The binding site on small ribosomal subunit protein bS6, from the Patescibacteria group, posed a problem of mixed chemistry. Its helices and loops set nonpolar side chains among acids and lysines, so an antibody had to cover greasy surface while finding partners for the charges it shielded from water.

The target sequence: MAKHGFYAKIKVTFMQYELVLVVKVGSDIAKASEAVKDLLEKTGYSIAVNEDWGKKKLAYPLKKQTEGHYLYFTIAGTVNPNLLHTKFKQDESILRMLVVRKEEEQNNNQIVK

The starting antibody Fv: VH: EVQLVQSGAEVKKPGASVKVSCKASGYGIAVKATYWVRQAPGQGLEWIGEIFRYFGLRNFNEKFKSRATLTVDTSTSTAYLELSSLRSEDTAVYYCAREGKQDYWGQGTLVTVSS VL: DIQMTQSPSSLSASVGDRVTITCKASQNDDVIIAWFQQKPGKAPKGLIRSAVLLQSGVPSRFSGSGSGTDFTLTISSLQPEDFATYYCQQEYLDYITFGQGTKVEIK

Here is the predicted structure of the unmutated complex.
């Protein structure tokens, strides 16, 4: 039975995302990576790619840090990973999380214009 | 093998406190979230809160926030729930759990609050 | 106050029946839905996570689906070991709530 119109009936689908985490230099990066992987998996994401991009200078300080250790993930899941920001609100080691939705190709021959 | 083993049954008087332990083996307790759930006799499941030590995360059901304390001791791989100012309606089985690709639950701890 | 409405509260069914249990989530976006089975005197056991993902070791007769705020657990062909109480769980912005449960009994 339909309730509240058509806009409330969005089917659950998997979407792909790129996730970049900037971790405080001096942190135990192995533990940071393990904790993030657990958080992603318990939330229902699958992890396709996990890369350690190493230490990089920041364009401006984050939480009083001038450098950060970059971790990269490609993930798939049913909800936008931006909801994960609340998990870090009291955390001192995660300086920033960036999420980019990867465009899902639905037709390889799709005509643009 | 992942295992969660809880402390034994407790009998308490109203106004007292109880501290339930949950010893984790087979994984690093600091890098996984630990959830606490209770179930009163004949009733459904009620979420109490969660702790994720690595992220400094503590979240509570508002019903318990003023009376519940969640901690983790990494040296003993043990999570703790402390509930203060006990009332008879706090009589329940208390569970710790770790949710994920596979979920793991402790065996439960019966806490009985009676005068 | 966040509320999950689970229905029905109980049902009677025979072995081989198709059983459907529903929950209404409090939000239509960014909710994480899970389903649990519990037998008397035992801890709950996870069946479905993230609305649609079958937990490891759970038989394929169990499935989950969702659209908008409506989420369902389906047992395609009920087996004797499936007589239990089933709970849905919602997580929204770190707040977790359970439905009130559905007791599945033998007819």
């Amino acid at each position: 039975m339909a309730k509240h119109g058509f806009y409330a009936k969005i089917k659950v689908t998997f979407m792909q995302y790129e996730l970049v985490l900037v971790v405080k230099v001096g942190s135990d990066i192995a533990k940071a990576s393990e904790a993030v992987k657990d958080l992603l998996e318990k939330t229902g994401y699958s992890i396709a790619v996990n890369e350690d991009w190493g230490k990089k200078k920041l364009a401006y300080p984050l939480k009083k840090q001038t450098e950060g250790h970059y971790l990269y993930f490609t993930i798939a899941g049913t909800v936008n990973p931006n909801l994960l920001h609340t998990k870090f609100k009291q955390d001192e080691s995660i300086l920033r999380m960036l999420v980019v939705r990867k465009e899902e190709e639905q037709n390889n021959n799709q005509i643009v214009k | 093998e992942v295992q969660l083993v809880q402390s034994g049954a407790e009998v308490k008087k109203p106004g007292a406190s109880v501290k339930v332990s949950c010893k984790a083996s087979g994984y690093g307790i600091a890098v996984k979230a630990t959830y606490w759930v209770r179930q009163a006799p004949g009733q459904g499941l009620e979420w109490i809160g969660e702790i994720f030590r690595y992220f400094g995360l503590r979240n509570f059901n508002e019903k318990f926030k003023s009376r519940a304390t969640l901690t983790v001791d990494t040296s003993t791989s043990t999570a703790y729930l402390e509930l203060s100012s006990l009332r008879s309606e706090d009589t329940a089985v208390y569970y710790c759990a770790r949710e994920g690709k596979q979920d793991y639950w402790g065996q439960g701890t019966l806490v009985t609050v009676s005068s | 106050d966040i509320q999950m409405t689970q229905s029905p509260s109980s049902l009677s069914a025979s072995v081989g029946d198709r059983v459907t249990i529903t929950c209404k989530a409090s939000q239509n976006d960014d909710v994480i839905i899970a389903w649990f089975q519990q037998k008397p005197g035992k801890a709950p056991k996870g069946l479905i996570r993230s609305a649609v993902l079958l937990q490891s070791g759970v038989p394929s007769r169990f499935s989950g689906s969702g659209s908008g705020t409506d989420f369902t657990l389906t047992i395609s062909s009920l087996q004797p070991e499936d007589f239990a109480t089933y709970y849905c769980q919602q997580e929204y912005l770190d707040y977790i709530t359970f439905g009130q449960g559905t007791k599945v009994e033998i007819k």

Residues are numbered sequentially along each chain, not by an antibody convention. All structures and outcomes here were model-based predictions, and none was tested experimentally.

## Mutant 1: three loops

The first mutant combined heavy-chain Ala33 to Ser, heavy-chain Glu99 to Leu and light-chain Leu53 to Ile. Ala33 had rested against target Lys42, which Glu99 only grazed, while Leu53 lay on target Phe14 and Gly44. Against the starting design, the predicted advantage went to the mutant, which became the current lead.

Ser33 brushed target Asp38, Leu99 stayed peripheral and Ile53 kept only Gly44. Heavy-chain Lys101 gained a salt bridge to target Glu41, which may have helped, but no single swap could be credited.

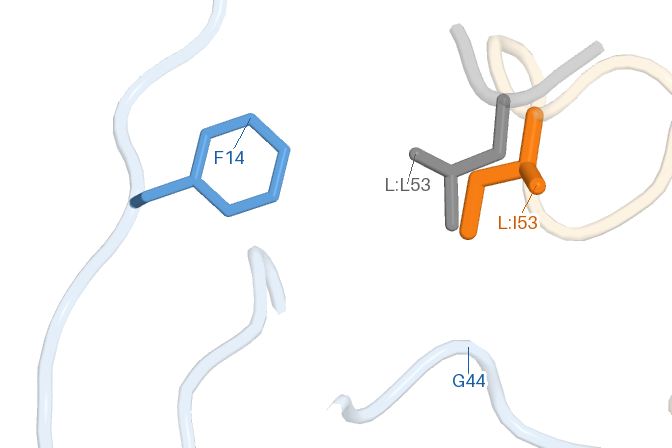
Light-chain Leu53 to Ile beside target Phe14 and Gly44, with the old side chain gray, the new one orange and target residues blue. Only one of the repeated predictions is pictured each time, with dashes for its possible hydrogen bonds; the text counts only contacts that most of the models share.

## Mutant 2: heavy-chain 57

Heavy-chain Leu57 to Ile altered a CDR-H2 residue that leaned on target Lys87. Owing to this swap, the modelled complex weakened.

Ile57 still met Lys87, and contacts elsewhere were both gained and lost. Branching nearer the backbone may have suited the loop less well, though the contacts gave no clear explanation.

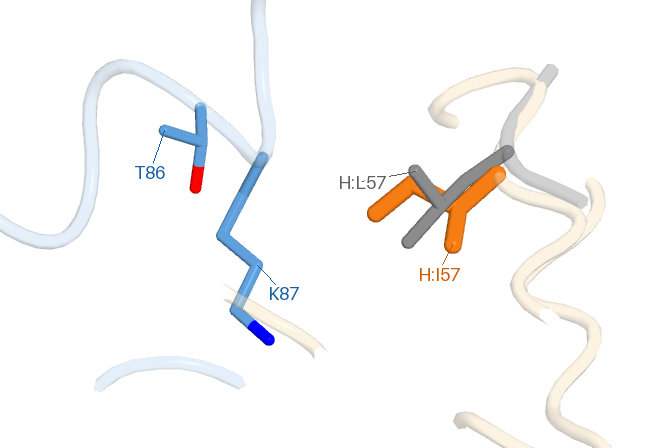
Heavy-chain Leu57 to Ile near target Thr86 and Lys87.

## Mutant 3: heavy-chain 100

Heavy-chain Gly100 to Ser added a side chain where CDR-H3 just reached target Lys42. Carrying it, the antibody was expected to attach about as firmly as the current lead, which stayed in place.

Ser100 settled against Lys42, but the salt bridge from heavy-chain Lys101 to target Glu41 disappeared, perhaps cancelling the gain.

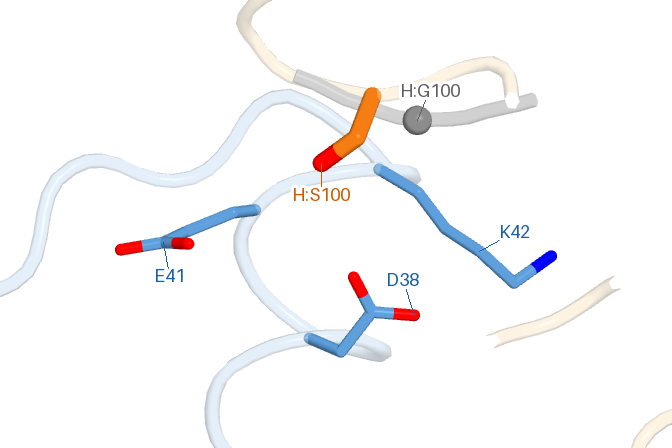
Heavy-chain Gly100 to Ser with target Asp38, Glu41 and Lys42.

## Mutant 4: heavy-chain 31 and 55, light-chain 94

Heavy-chain Val31 to Ile came with heavy-chain Phe55 to Gln and light-chain Asp94 to Glu. Val31 had touched target Lys31, Glu34 and Ala35, and Asp94 had bonded to target Thr86 and Lys87. Phe55 had nestled among target Ala35, Val36, Leu39, Phe88, Asp91 and Ile94. Judged against the current lead, the mutant's predicted hold was far looser.

No reliable binding geometry emerged. The likeliest culprit was polar Gln55 facing a largely hydrophobic pocket, although the other swaps could have contributed.

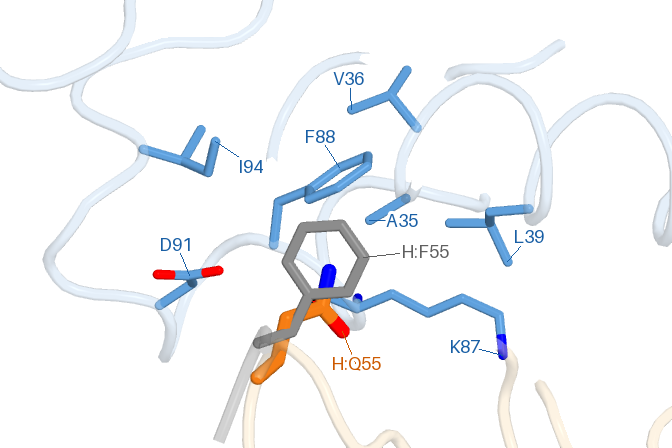
Heavy-chain Phe55 to Gln among target Ala35, Val36, Leu39, Phe88, Asp91 and Ile94.

## Mutant 5: heavy-chain 52 and 55, light-chain 50

The swaps were heavy-chain Phe52 to Tyr, heavy-chain Phe55 to Val and light-chain Ser50 to His. Phe52 had contacted target Ala35, Phe55 had occupied its pocket, and Ser50 had hydrogen-bonded to the backbone of target Thr43. The computed verdict on binding was strongly unfavorable.

Again the complex could not be placed with confidence. Valine is nonpolar but probably too short to replace the ring, while the larger Tyr52 and His50 may have added crowding.

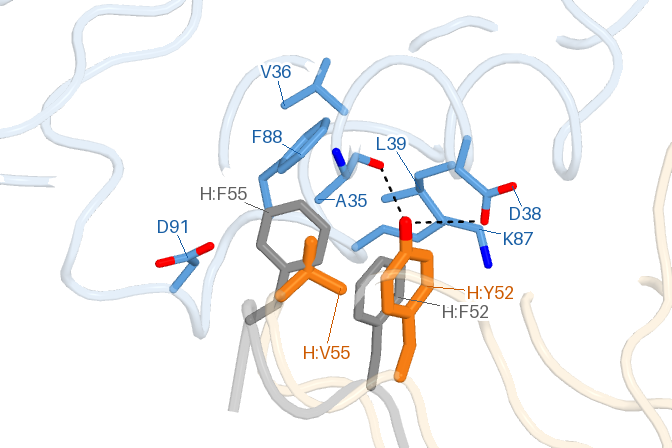
Heavy-chain Phe55 to Val and Phe52 to Tyr near target Ala35, Val36, Asp38, Leu39 and Phe88.

## Mutant 6: light-chain 91

Light-chain Glu91 to Trp replaced a CDR-L3 acid that had formed a salt bridge with target Lys87. Its predicted effect on binding was severely unfavorable.

Trp91 pressed against target Lys42 and Thr43, and the antibody shifted. Light-chain Arg49 and Ser50 lost their hydrogen bonds to the target backbone. The bulky indole apparently disturbed the fit while removing a charge suited to the nearby lysines.

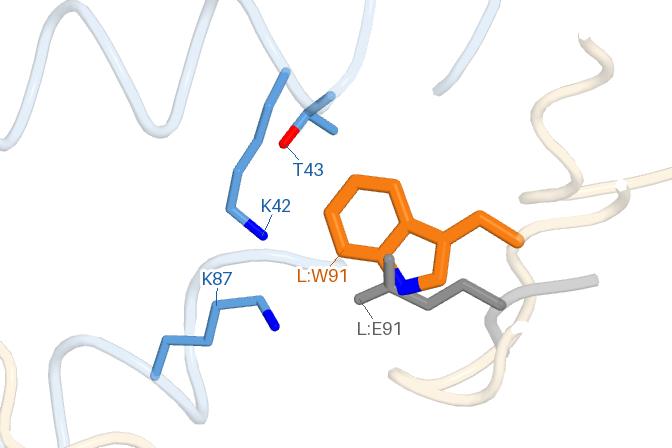
Light-chain Glu91 to Trp with target Lys42, Thr43 and Lys87.

## Mutant 7: heavy-chain 52, 54 and 101

The heavy chain received Phe52 to Tyr, Tyr54 to Arg and Lys101 to Leu. Phe52 had met target Ala35, Tyr54 had covered target Lys31, Ala32 and Ala35, and Lys101 had paired with target Glu41. The predicted advantage lay with the current lead, by a wide margin.

Tyr52 hydrogen-bonded to target Asp38, but Arg54 retained only Ala35, Leu101 could form no salt bridge, and heavy-chain Val31 lost its contacts. Reduced coverage of the helix plausibly outweighed the new bond.

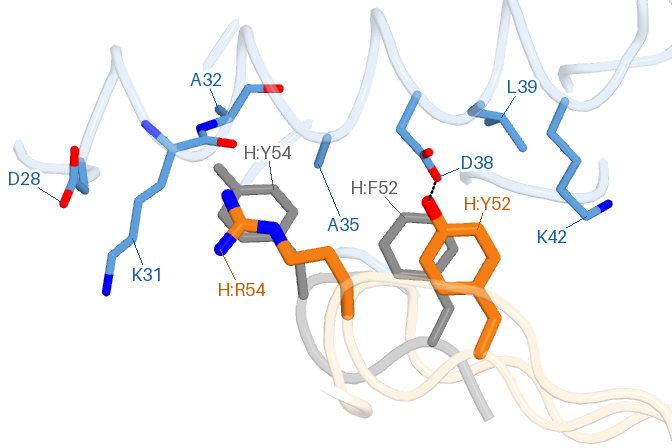
Heavy-chain Tyr54 to Arg and Phe52 to Tyr along target Lys31, Ala32, Ala35, Asp38 and Leu39.

## Mutant 8: heavy-chain 32 and 55, light-chain 94

Heavy-chain Lys32 to Arg and Phe55 to Gln accompanied light-chain Asp94 to Ser. Lys32 had bridged target Glu34 and Asp38, Phe55 had filled the hydrophobic pocket, and Asp94 had engaged target Thr86 and Lys87. With these swaps, the modelled complex weakened greatly.

Arg32 preserved the salt bridges, Ser94 kept only Thr86, and Gln55 touched just target Asp91. The vacated pocket seemed the main cost, though it could not be separated from the lost charge at light-chain 94.

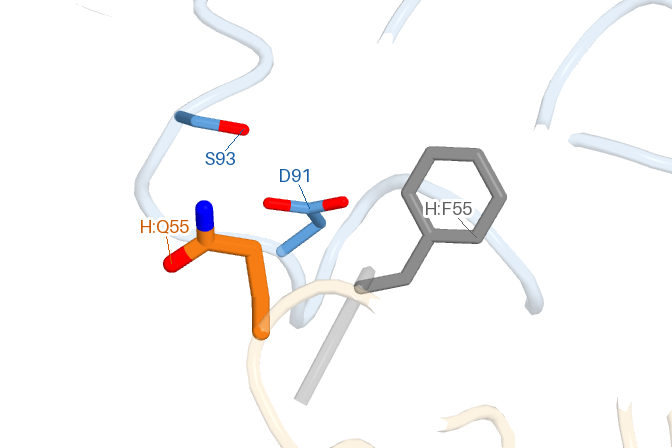
Heavy-chain Phe55 to Gln near target Asp91 and Ser93, with the old binder laid onto the new pose.

## Mutant 9: heavy-chain 31, 56 and 100

This mutant joined heavy-chain Val31 to Leu, Gly56 to Ser and Gly100 to Ser. Val31 had lain against target Lys31, Glu34 and Ala35, while the glycines skimmed target Gln90 and Lys42, respectively. Carrying these swaps, the antibody was expected to attach more firmly, and it became the current lead.

Leu31 kept Lys31 and Glu34, Ser56 rested on Gln90, and Ser100 met Lys42 and hydrogen-bonded to target Asp38, which lost its salt bridge to heavy-chain Lys32. The serines may have filled small gaps. Since Ser100 alone had been neutral, the gain probably required at least one of the other swaps.

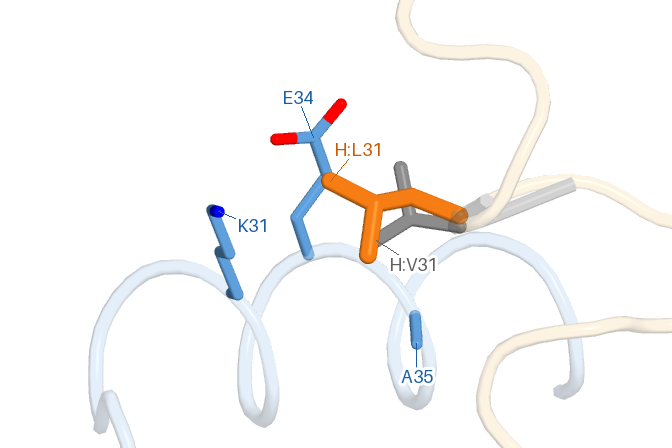
Heavy-chain Val31 to Leu beside target Lys31, Glu34 and Ala35.

## Mutant 10: heavy-chain 33, light-chain 53 and 93

Heavy-chain Ser33 to Tyr was combined with light-chain Ile53 to Val and Leu93 to Tyr. The old residues had touched target Lys42, Gly44 and, faintly, Thr86, respectively. The mutant's predicted hold was neither firmer nor looser, so the current lead remained.

Tyr33 added target Leu39, Val53 moved to target Phe14, and Tyr93 reached target Leu83 and Lys87. Heavy-chain Phe52 lost Leu39, however, suggesting that contacts were partly being traded.

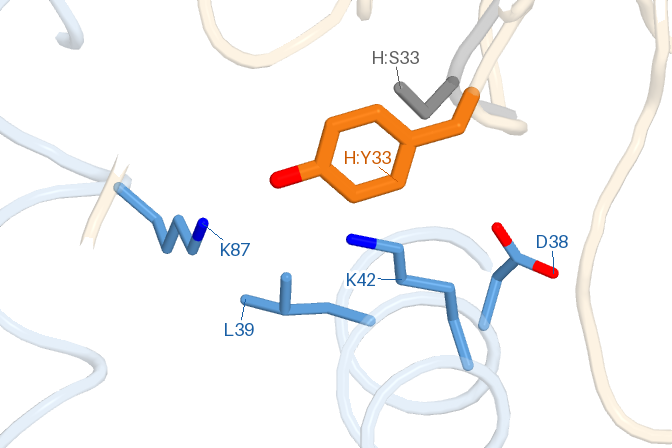
Heavy-chain Ser33 to Tyr with target Asp38, Leu39, Lys42 and Lys87.

## Mutant 11: heavy-chain 31, 32 and 52

The heavy-chain swaps were Leu31 to Tyr, Lys32 to Leu and Phe52 to Leu. Leu31 had touched target Lys31 and Glu34, Lys32 had paired with Glu34 and leaned on target Asp38, and Phe52 had covered target Ala35 and Leu39. The computed verdict on binding was heavily unfavorable.

The antibody changed position, Tyr31 kept only Lys31, and Leu52 found no lasting contact. Leu32 lay against Asp38 with no polar group to offer. Both the lost ring and the lost charge pairing probably mattered.

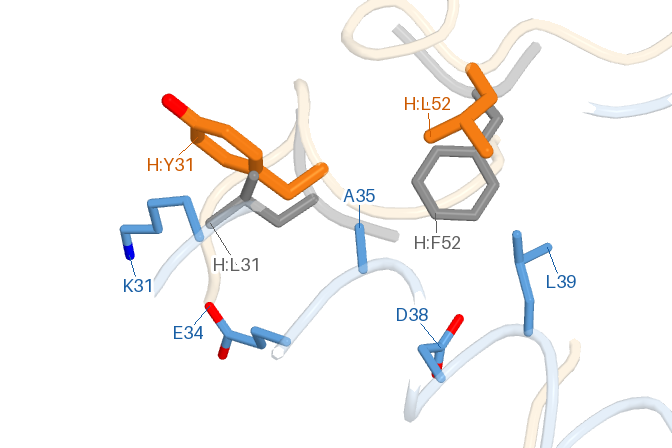
Heavy-chain Leu31 to Tyr and Phe52 to Leu facing target Lys31, Glu34, Ala35, Asp38 and Leu39.

## Mutant 12: heavy-chain 32

Heavy-chain Lys32 to His changed the CDR-H1 residue that paired with target Glu34 and rested on Asp38. The predicted effect on binding was favorable, and this mutant became the current lead.

His32 hydrogen-bonded to both acids while staying against Asp38. Its compact imidazole may have spanned these neighbors, one helical turn apart, at less cost in flexibility than lysine. Light-chain Asp30 also gained a bond to the backbone of target Asn80, although heavy-chain Arg98 lost its salt bridge to Asp38.

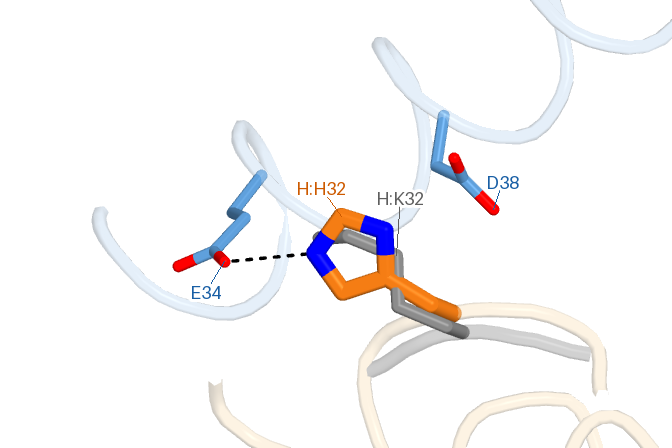
Heavy-chain Lys32 to His with target Glu34 and Asp38.

## Mutant 13: heavy-chain 31, 52 and 54

Heavy-chain Leu31 to Val, Phe52 to Met and Tyr54 to Val all faced the same helix. Leu31 had met target Lys31 and Glu34; Phe52, target Ala35, Asp38, Leu39 and Lys42; and Tyr54, target Lys31, Ala32 and Ala35. The predicted advantage went to the current lead.

Val31 kept its partners, but Met52 held only Ala35 and Leu39, Val54 scarcely reached the target, and heavy-chain His32 lost its bond to Glu34. The nonaromatic replacements presumably covered too little surface.

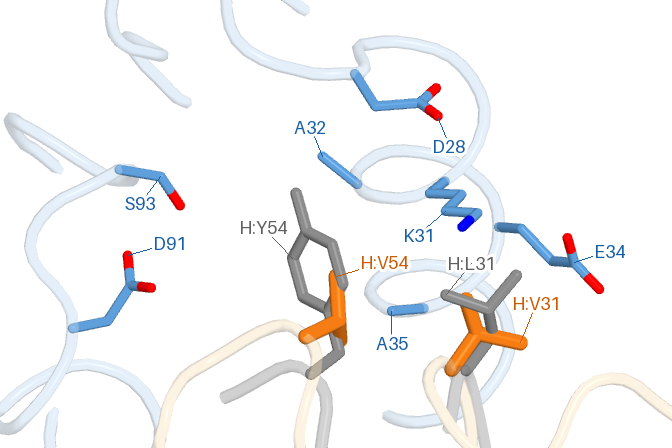
Heavy-chain Tyr54 to Val and Leu31 to Val near target Lys31, Ala32, Glu34, Ala35 and Asp91.

## Mutant 14: heavy-chain 28, 35 and 54

Here the heavy chain took Gly28 to Ser, Tyr35 to Arg and Tyr54 to His. Gly28 had grazed target Glu34, Tyr35 had hydrogen-bonded to target Lys42, and Tyr54 had lain over target Lys31, Ala32 and Ala35. The modelled complex stayed about as stable, and the current lead was retained.

Ser28 made no persistent contact, and Arg35 brought positive charge close to Lys42. His54 kept a ring on Ala35 and hydrogen-bonded to target Asp91, possibly offsetting that repulsion.

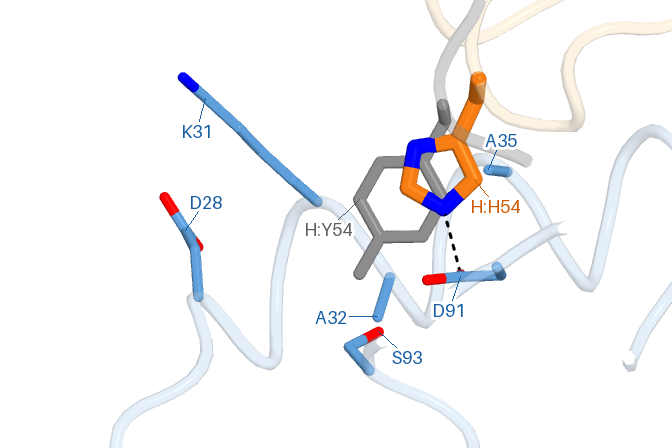
Heavy-chain Tyr54 to His near target Lys31, Ala32, Ala35 and Asp91.

## Mutant 15: heavy-chain 54 and 100, light-chain 93

Heavy-chain Tyr54 to Gly and Ser100 to Asn came with light-chain Leu93 to Val. Tyr54 had covered its stretch of helix, Ser100 had bonded to target Asp38 and the Lys42 backbone, and Leu93 had touched target Leu83. Carrying these swaps, the antibody was expected to attach far less firmly.

No trustworthy arrangement of the complex resulted. Deleting the ring at 54 was a plausible cause, as was crowding by Asn100.

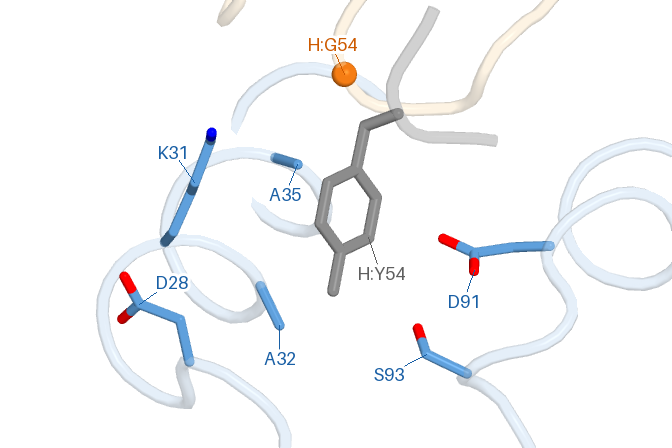
Heavy-chain Tyr54 to Gly near target Lys31, Ala32, Ala35 and Asp91.

## Mutant 16: light-chain 32

Light-chain Ile32 to Val shortened a CDR-L1 residue lying against target Thr43 and Val79. The predicted hold matched that of the current lead, which was kept.

Val32 retained Thr43 and gave up Val79, suggesting that the latter contact contributed little.

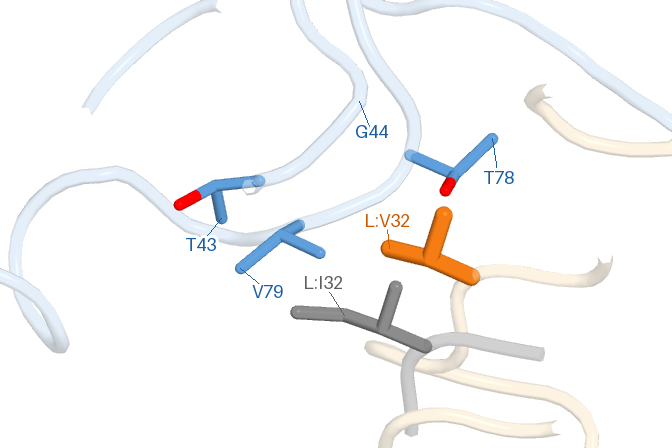
Light-chain Ile32 to Val with target Thr43, Gly44, Thr78 and Val79.

## Mutant 17: light-chain 32 again

Light-chain Ile32 to Tyr enlarged the same residue beside target Thr43 and Val79. The computed verdict on binding was neutral, and the swap was not adopted.

Tyr32 touched target Thr43 and Gly44, while light-chain Ser67 and Gly68 lost hydrogen bonds to the target backbone. The position apparently tolerated a range of sizes.

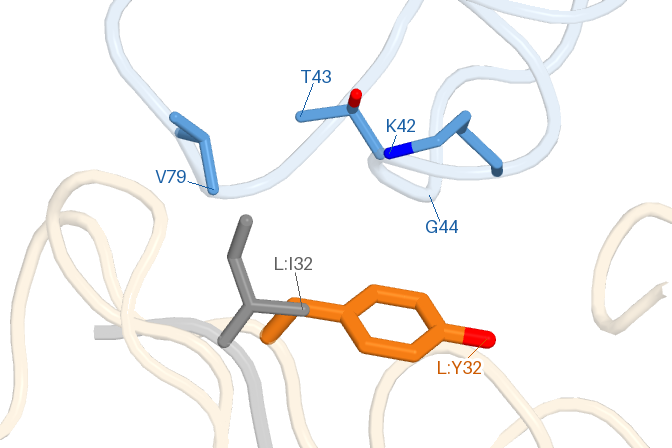
Light-chain Ile32 to Tyr with target Lys42, Thr43, Gly44 and Val79.

## What the site asked for

The best design overall was mutant 12, predicted to bind far better than the start, with a confidently modelled interface. It carried heavy-chain Val31 to Leu, Lys32 to His, Ala33 to Ser, Gly56 to Ser, Glu99 to Leu and Gly100 to Ser, plus light-chain Leu53 to Ile.

Its sequence: VH: EVQLVQSGAEVKKPGASVKVSCKASGYGIALHSTYWVRQAPGQGLEWIGEIFRYFSLRNFNEKFKSRATLTVDTSTSTAYLELSSLRSEDTAVYYCARLSKQDYWGQGTLVTVSS VL: DIQMTQSPSSLSASVGDRVTITCKASQNDDVIIAWFQQKPGKAPKGLIRSAVILQSGVPSRFSGSGSGTDFTLTISSLQPEDFATYYCQQEYLDYITFGQGTKVEIK

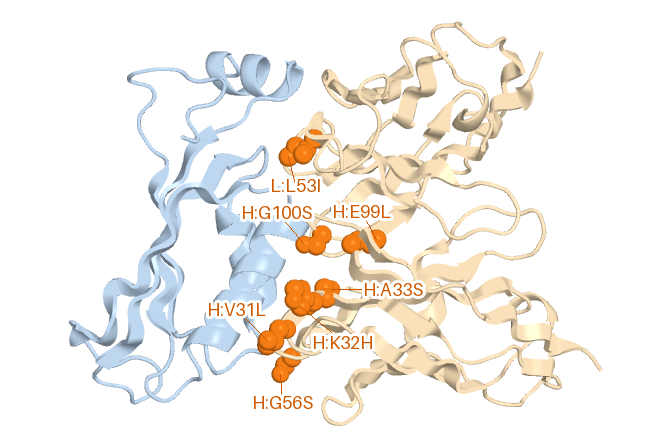
The whole final complex, with the target pale blue, the binder pale orange and side chains differing from the start as orange spheres.

The predictions favored an aromatic core in CDR-H2: Phe55 in the pocket around target Val36, Leu39 and Phe88, Phe52 over target Ala35 and Leu39, and a ring, Tyr or His, at 54. Every mutant that replaced either phenylalanine or removed that ring fared worse, although always alongside other swaps.

Around this core, they favored polar partners for the target's charges: heavy-chain His32 for Glu34 and Asp38, a small residue such as Ser at heavy-chain 100, and acids at heavy-chain 50 and light-chain 94 for Lys42 and Lys87. Light-chain 32 accepted Ile, Val or Tyr. The changes to avoid were Ile at heavy-chain 57, Trp in place of light-chain Glu91 and, by inference, small or polar residues in the pocket that heavy-chain Phe55 filled.